# Design review: a nanobody against a bacterial C1q domain protein

The residue to notice on this site is an arginine: a positive charge in a loop, right beside a patch made largely of greasy side chains. Any binder that wants the patch has to deal with the arginine too.

The target is a C1q domain protein from the Bacillus cereus group, possibly just one domain of it. The binder is a nanobody of 125 residues. Both are numbered sequentially along the chains shown. Everything below, structures and outcomes alike, is computed rather than measured: a model judges each interface, and no binding has been tested here.

Target sequence: MSYYYCKYCDDYKKKEHKCSKNHDKYCDKKNQINVKVDCCCGNKNDPSVRASGFNATSNEDQRISASTLVDVLYQMEQFDYDNEYNPATSTFTAKTAGLYIFNPSIVFNPDNEDVPLSIALALFINNELFTRGIDTEYHARSPQFIGFVVKDTVIVQLNAGDQVKVRVFSPQSGVIAESTSTSFSAGRFPSPA

Starting binder: QVQLVESGGGSVQAGGSLRLSCAASGTTIRRYNMGWFRQAPGKEREGVAALLRLPNEAYYADSVKGRFTVSLDNAKNTVYLQMNSLKPEDTALYYCAAKKVTGDDNELTDDADYWGQGTQVTVSA

Backbone model:
């Protein structure tokens, strides 16, 4: 047994420690061991388990022109654990390599409700198309017309410094509605850095 | 390195059909605007058909609308041009082209990033 409780020091001591009422003589802190305890969550400086994640939403309606590739604006940052999201450019920049999940989403109100909706929600990495989101076509005939939610979930391996943003393309004009469902979020899995 | 290899060209009589194939290697075609150009002797190269990836739609030159169909097979990393009701004026060297989709450029024009060597299509009267 390397340690035992000394009632006079009110502390655990090594077995060679002499436990007696003379606290200052035998409980001198000159030989104090400083113990750093890492909990089950690992070292905070370990890039494989770095806290990374953000969520941003729109703060206003965004009009888009027909047949134009448009940056989606997510200007209201809800949180950003490691300052990787820039709301001014609506761009996420990975600080470390690893495996990331992205959740882009928009609410879209097309100007012409009499034709089927065609819209692409796309994720771009370093200004190049990475994945085209789900194309959604609906015939908006209801007098209770409700904006279309278009969303995707993308898991991707990134390098440090990779920049990720969301763009849309529609053959018809419309509005990306201000909504909590117009949101862009990401998180990093535990993964090699 | 990205490479595009066309095949399926040949000679056919007017009213016939051909299917061109363009096999890509060194990248995946799902991230590129893909399409076909042609060049007849003594003429400038012209766009024939394009498959734009946003929103994944096909576009055609007026001279071929209703007769030609562009399509792709992501599993084979191959783009196709089905040419029906061929006319003598379709006689040309056909090129496959690919262009990256970027935030600034979502088109397929004569400045494409990659080109095949071309496959000859000859349509006799």
């Amino acid at each position: 047994m390397s340690y035992y409780y000394c009632k006079y020091c009110d502390d655990y001591k090594k077995k060679e420690h002499k436990c007696s009422k003379n606290h200052d003589k035998y409980c001198d802190k000159k030989n104090q061991i400083n113990v750093k305890v890492d909990c089950c969550c690992g070292n905070k400086n370990d890039p494989s388990v770095r806290a990374s994640g953000f969520n941003a939403t729109s703060n206003e309606d965004q009009r888009i022109s027909a047949s134009t590739l448009v940056d989606v604006l997510y200007q209201m940052e809800q949180f950003d654990y490691d300052n990787e999201y820039n709301p001014a450019t609506s761009t996420f920049t990975a600080k470390t390599a690893g495996l990331y999940i992205f959740n882009p989403s928009i609410v879209f109100n097309p100007d012409n409700e009499d034709v089927p909706l065609s819209i692409a929600l796309a994720l771009f990495i370093n200004n190049e198309l990475f994945t085209r989101g789900i194309d959604t076509e609906y015939h908006a005939r209801s007098p209770q017309f409700i904006g279309f939610v278009v969303k995707d979930t993308v898991i991707v391996q990134l390098n440090a410094g990779d920049q990720v943003k969301v763009r849309v393309f529609s053959p018809q004009s419309g509005v990306i509605a201000e909504s909590t469902s117009t949101s862009f979020s990401a998180g990093r899995f535990p993964s090699p850095a | 390195q990205v490479q595009l290899v066309e095949s399926g060209g040949g000679s056919v009589q007017a009213g016939g059909s051909l299917r061109l194939s363009c096999a890509a290697s060194g990248t995946t075609i799902r991230r590129y605007n893909m399409g076909w150009f042609r060049q007849a002797p003594g003429k400038e190269r012209e766009g024939v058909a394009a498959l734009l990836r946003l929103p994944n739609e096909a576009y055609y030159a007026d001279s071929v609308k209703g007769r030609f169909t562009v399509s792709l097979d992501n599993a084979k990393n191959t783009v196709y041009l089905q040419m029906n009701s061929l006319k003598p004026e379709d006689t040309a060297l056909y090129y496959c082209a690919a262009k990256k989709v970027t935030g600034d450029d979502n088109e397929l024009t004569d400045d494409a990033d990659y080109w095949g060597q071309g496959t000859q299509v000859t349509v006799s009267a």

The arginine is the target's Arg132. The greasy patch around it includes Leu69, Ala120, Ala122, Phe124, Leu129, Phe130 and Phe169, with Asn127 and Glu128 adding polar character. The binder reaches this surface with all three of its CDR loops. Each design below changes the running best, which at first is the starting binder.

## R53Q

Arg53 is in CDR2. Its backbone hydrogen-bonds to the target's Arg132, while its side chain places a second positive charge near that same residue. The mutation puts a neutral, polar glutamine there.

Modeling suggests that, upon R53Q, the binder gains affinity for the target, so the mutation is carried forward. Gln53 keeps the backbone hydrogen bond, adds one from its side chain to Arg132, and rests against Leu129. The likely reason is that a repulsion between like charges gives way to a neutral polar contact.

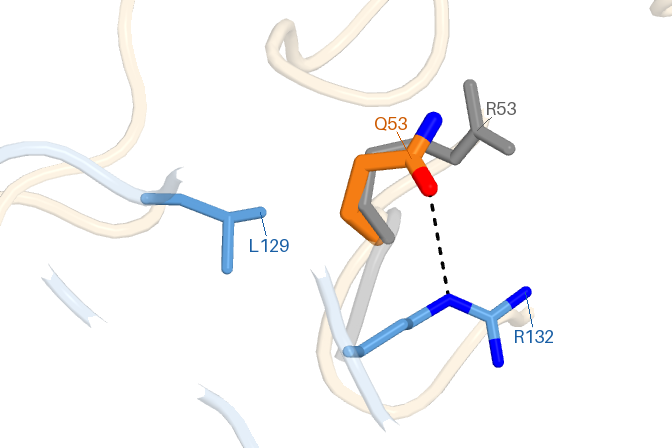
R53Q in close-up, with the old side chain in gray, the new one in orange, and the target's Leu129 and Arg132 in blue. Throughout, dashed lines are the polar contacts of just the one model drawn; the text counts only contacts that most of the models share.

## L54F

Leu54, next along CDR2, lies against the target's Leu69, Phe124, Arg132 and Phe169. The mutation exchanges it for a larger, aromatic phenylalanine.

With L54F, binding is predicted to come out stronger than for the running best, and Phe54 is kept. It holds all of Leu54's contacts and adds Ala120, Ala122 and Leu129. Some hydrogen bonds disappear: those from Gln53's backbone and from Asn56 to Arg132, and a backbone pairing between Gly103 and Asn127. The added greasy contact probably outweighs them.

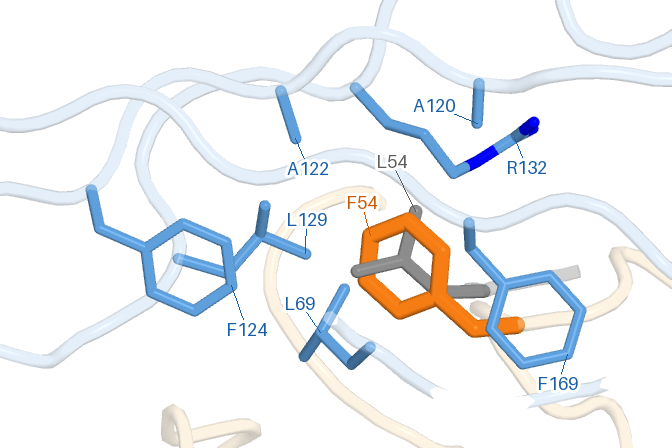
L54F in close-up, with the target's Leu69, Ala120, Ala122, Phe124, Leu129, Arg132 and Phe169.

## F54I

Phe54 now touches seven target residues: Leu69, Ala120, Ala122, Phe124, Leu129, Arg132 and Phe169. This mutation tries a branched, non-aromatic side chain in its place.

Here's my read on F54I: probably a loss in predicted affinity, so Phe54 stays. Ile54 no longer reaches Ala120 and Ala122, though it keeps the other five contacts, and the hydrogen bonds from Gln53's backbone and Asn56 to Arg132 return. Isoleucine is likely too small to fill the space phenylalanine occupies.

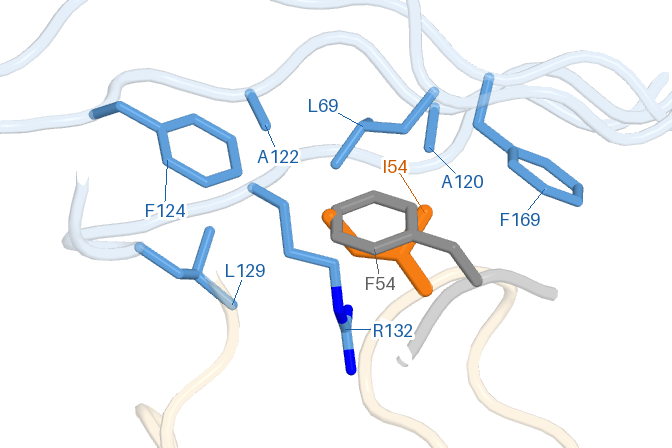
F54I in close-up, with the target's Leu69, Ala120, Ala122, Phe124, Leu129, Arg132 and Phe169.

## V101P

Val101 is in CDR3. Its side chain lies against the target's Phe124 and Leu129, and its backbone pairs with that of Leu129. The mutation makes it a proline.

V101P against the target: predicted to be strongly unfavorable, and it is dropped. Pro101 still meets Leu129 but loses Phe124 and the backbone pairing. Nearby, Thr102 and Gly103 lose their contacts with Asn127, while Arg31 gains one with Leu129. Proline's ring ties up its own backbone, which probably makes it a poor fit where the backbone itself does the bonding.

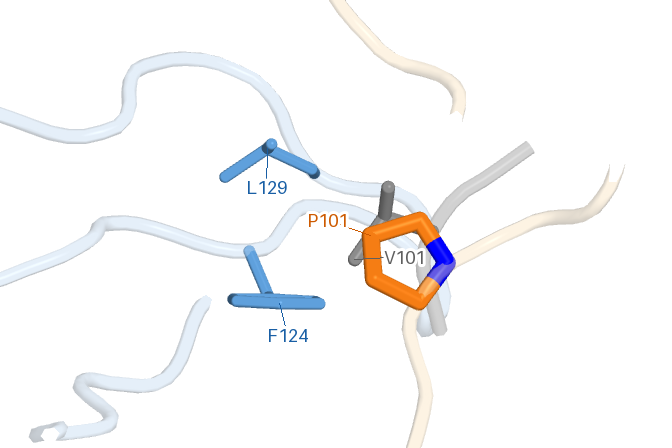
V101P in close-up, with the target's Phe124 and Leu129.

## R31E

Arg31, in CDR1, lies against the target's Phe130, and its side chain hydrogen-bonds to that residue's backbone. The mutation reverses its charge.

R31E may render the binder less potent at binding the target than the running best, by this prediction, and Arg31 is retained. Glu31 still lies against Phe130, but the hydrogen bond is gone, which is the likeliest cause.

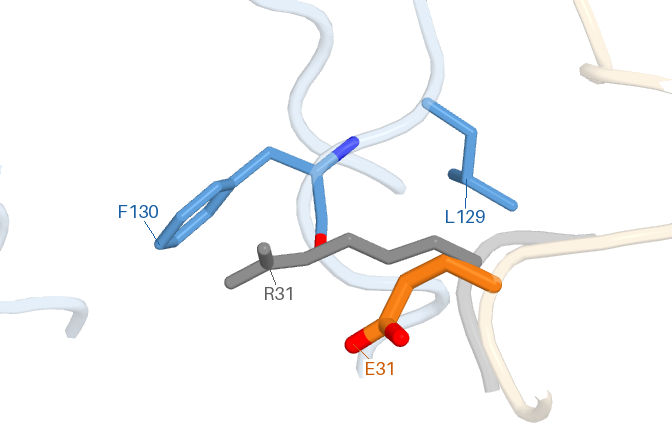
R31E in close-up, with the target's Leu129 and Phe130.

## K100S + V101P

This design pairs two CDR3 mutations. Lys100 forms a salt bridge with the target's Glu128, and Val101 has the Phe124 and Leu129 contacts already described. Serine and proline replace them.

This is the binder carrying K100S + V101P, which is predicted to underperform the running best by a wide margin; neither mutation is kept. Ser100 is left with only marginal contact and no salt bridge, while Pro101 again loses Phe124 and the backbone pairing. Since V101P alone is already predicted to do great harm, the share due to K100S can't be read from this result.

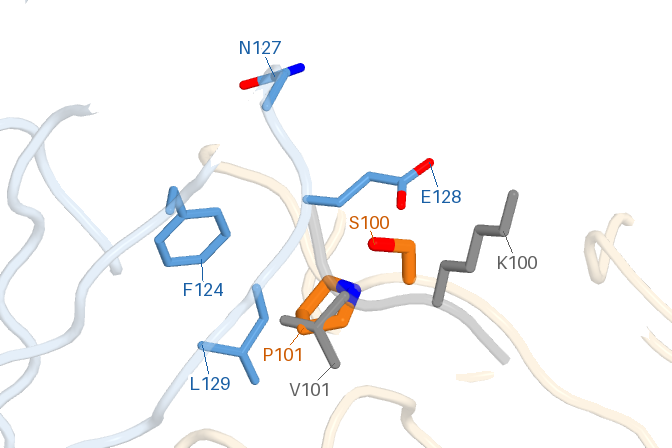
K100S + V101P in close-up, with the target's Phe124, Asn127, Glu128 and Leu129.

## R30S

Arg30, beside Arg31 in CDR1, comes only marginally near the target's Leu129. The mutation trades it for a small, neutral serine.

Modeling suggests that, upon R30S, the binder roughly retains its affinity for the target; the running best is unchanged. Ser30 is just as marginal to Leu129, so there is little contact to win or lose.

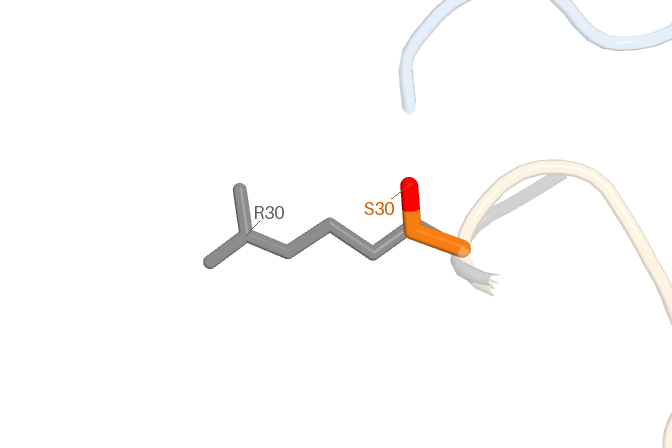
R30S in close-up, where no target residue is near enough to be drawn.

## R30N + N106I

Two mutations arrive together. Arg30 is the peripheral CDR1 residue just discussed. Asn106, in CDR3, makes only slight contact with the target's Phe169. They become asparagine and isoleucine.

With R30N + N106I, binding is predicted to come out stronger than for the running best, and both are carried forward. Asn30 has no steady contact, while Ile106 settles against Leu69; Val101 loses its contact with Phe124. A greasy side chain meeting a greasy target residue is the more visible change, but the two mutations are not separated, so the credit stays shared.

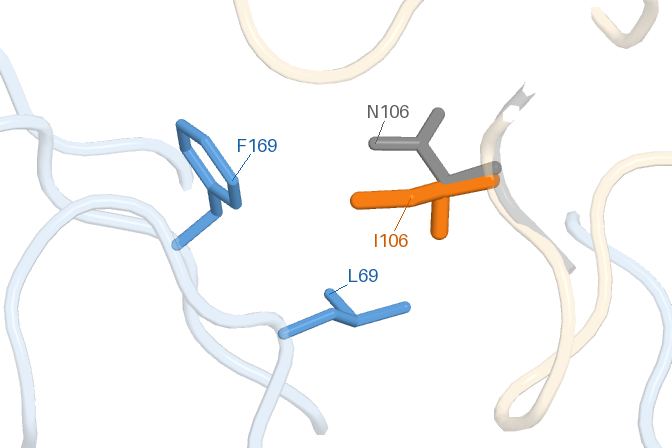
The N106I part of R30N + N106I in close-up, with the target's Leu69 and Phe169.

## R31F

Arg31 still has its side-chain hydrogen bond to the backbone of the target's Phe130. This time the replacement is aromatic and uncharged.

Here's my read on R31F: probably a loss in predicted affinity, so Arg31 remains. Phe31 touches more of the target, namely Leu129, Phe130, Thr131 and Arg132, and Gly103 gains a backbone pairing with Asn127. Yet the Arg31 hydrogen bond is lost, as it is with R31E, and the wider contact apparently doesn't make up for it.

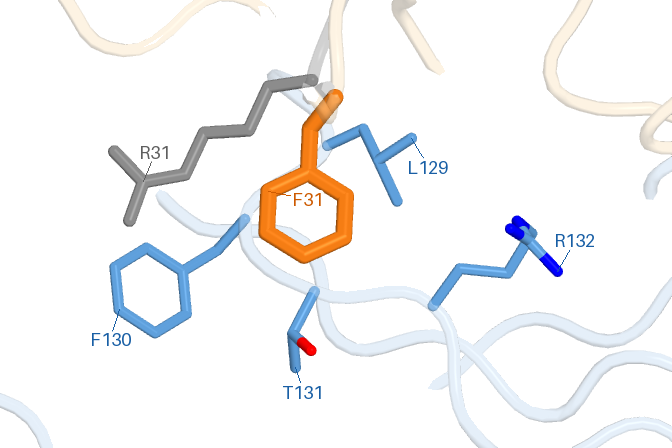
R31F in close-up, with the target's Leu129, Phe130, Thr131 and Arg132.

## G103T

Gly103, in CDR3, has no side chain and hydrogen-bonds to the target's Asn127 through its backbone. The mutation adds a threonine side chain.

G103T against the target: predicted to be unfavorable, and glycine is kept. Thr103 touches Leu69 and Arg167, but its bond to Asn127 goes. Val101 loses both its backbone pairing and its side-chain contact with Leu129, and Thr102 loses Asn127. The added bulk probably disturbs how this stretch of CDR3 sits.

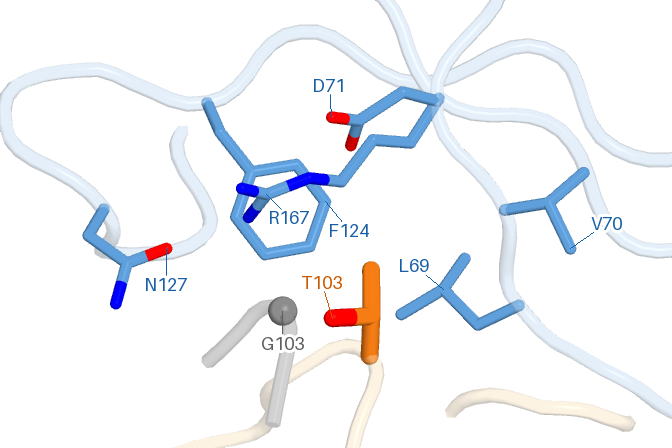
G103T in close-up, with the target's Leu69, Val70, Asp71, Phe124, Asn127 and Arg167.

## F54I, on the updated binder

The same exchange returns, now with Asn30 and Ile106 in place. Phe54 has the same seven target contacts as before.

F54I may render the binder less potent at binding the target than the running best, again by prediction, and Phe54 stays. Ala120 and Ala122 drop out once more. Hydrogen bonds appear from Gln53's backbone to Arg132 and from Gly103 and Asp104 to Asn127, but Gln53 no longer rests against Arg132, nor Ile106 against Leu69. The smaller side chain again seems to fill the patch less well.

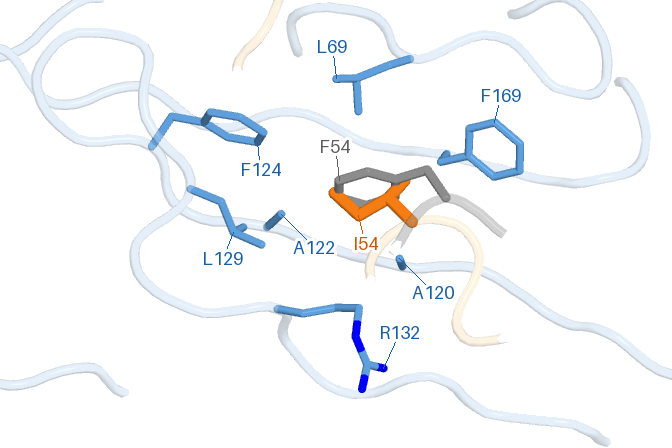
F54I on the updated binder in close-up, with the target's Leu69, Ala120, Ala122, Phe124, Leu129, Arg132 and Phe169.

## P55L

Pro55, in CDR2, sits against the target's Phe169. The mutation substitutes leucine, also greasy but more flexible.

This is the binder carrying P55L, which is predicted to fall far short of the running best; proline is kept. Leu55 still touches Phe169, and hydrogen bonds to Asn127 and Arg132 are gained, but Gln53 and Asn56 no longer rest against Arg132. Losing proline's rigidity may let the loop shift, though the contacts don't fully explain so large a drop.

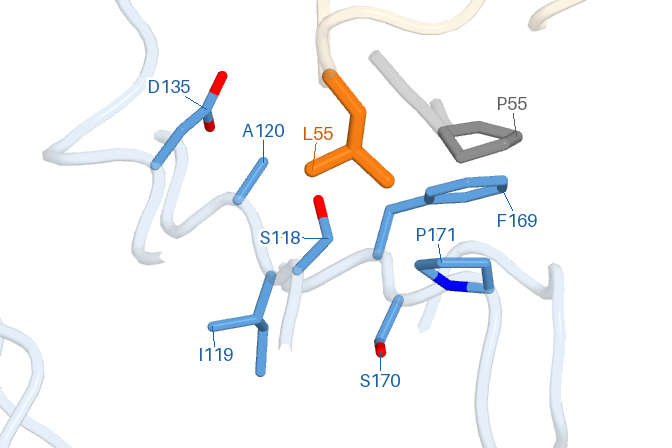
P55L in close-up, the old binder laid onto the new pose, with the target's Ser118, Ile119, Ala120, Asp135, Phe169, Ser170 and Pro171.

## D104E

Asp104, in CDR3, has only a passing contact with the target's Asn127. Glutamate keeps the charge and is slightly longer.

Modeling suggests that, upon D104E, the binder roughly retains its affinity for the target, and Asp104 stays. Glu104 does gain a hydrogen bond to Asn127, but this seems to add little.

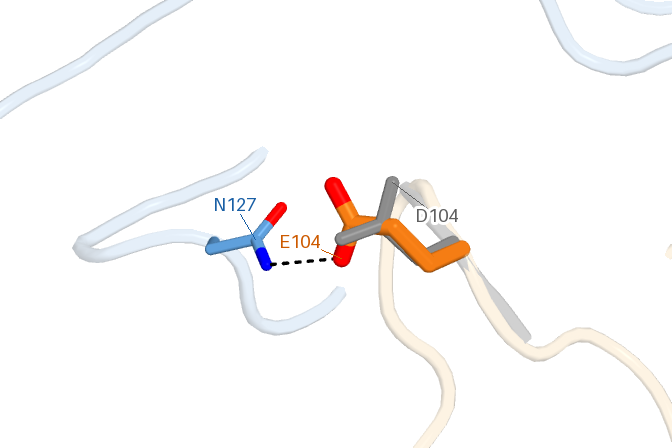
D104E in close-up, with the target's Asn127.

## F54Y + I106V

Phe54 spans its seven-residue patch, and Ile106 lies against the target's Leu69. Together they become tyrosine, which adds a hydroxyl, and the slightly smaller valine.

With F54Y + I106V, binding is predicted to come out far weaker than for the running best, and neither is adopted. Tyr54 hydrogen-bonds to the backbone of Arg132 but loses Ala120, Ala122 and Phe124; Val106 keeps Leu69. A polar group may suit this greasy patch poorly, but the pair isn't separated.

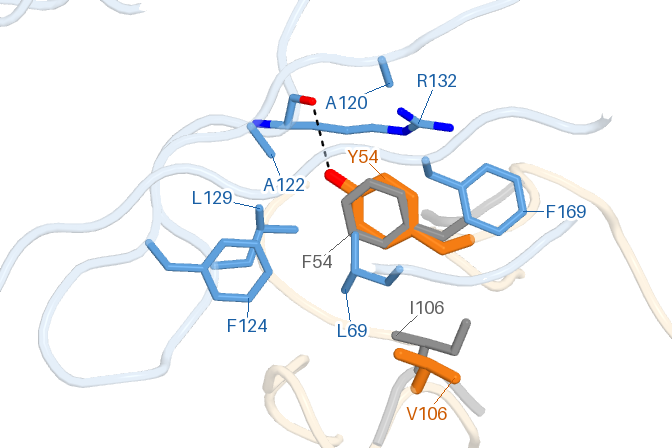
F54Y + I106V in close-up, with the target's Leu69, Ala120, Ala122, Phe124, Leu129, Arg132 and Phe169.

## F54M

Phe54, with its contacts unchanged, is replaced by methionine, which is greasy and flexible but not aromatic.

Here's my read on F54M: probably a loss in predicted affinity, so Phe54 stays. Met54 keeps Leu69, Phe124, Arg132 and Phe169 but loses Ala120, Ala122 and Leu129. New contacts from Val101, Gly103 and Asp104 don't appear to compensate for the poorer filling of the patch.

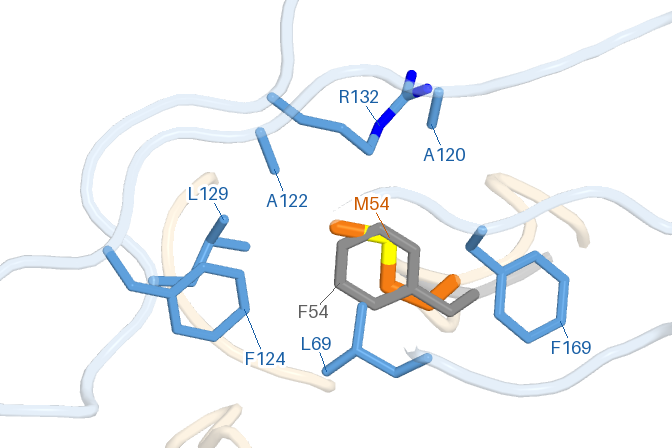
F54M in close-up, with the target's Leu69, Ala120, Ala122, Phe124, Leu129, Arg132 and Phe169.

## The best design

The overall best carries R30N, R53Q, L54F and N106I, and is predicted to bind far more strongly than the starting binder. The model is confident in its interface, which is still not evidence of real binding.

Final binder: QVQLVESGGGSVQAGGSLRLSCAASGTTINRYNMGWFRQAPGKEREGVAALLQFPNEAYYADSVKGRFTVSLDNAKNTVYLQMNSLKPEDTALYYCAAKKVTGDDIELTDDADYWGQGTQVTVSA

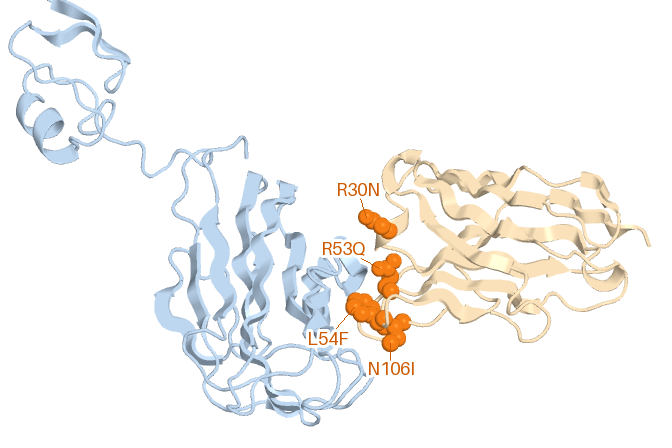
The whole final complex, with the target in pale blue, the binder in pale orange, and the side chains that differ from the start as orange spheres.

## What this target wants from a binder

The predictions favor a large, aromatic, purely greasy side chain at position 54, set against the patch from Leu69 to Phe169. Leucine, isoleucine and methionine all reach less of it and rank lower. Tyrosine does too, though it was tried only alongside I106V.

Beside it, they favor a neutral polar residue at 53 to meet the target's Arg132, rather than another positive charge, and proline at 55. At 31, arginine's hydrogen bond to the backbone of Phe130 looks worth protecting: both a reversed charge and a greasy ring lose it and rank lower.

In CDR3, the predictions favor leaving the backbone free to bond, which means avoiding proline at 101 and keeping glycine at 103. Lysine at 100 makes sense opposite Glu128, but its value was never isolated. A greasy residue at 106 looks promising against Leu69, with the caution that it arrived together with R30N. Positions 30 and 104 appear tolerant, so they offer room for change but little expected gain.

The broader lesson is that counting contacts misleads here. Several designs gain hydrogen bonds or touch more residues and are still predicted to bind less well, apparently because they give up a better-placed interaction.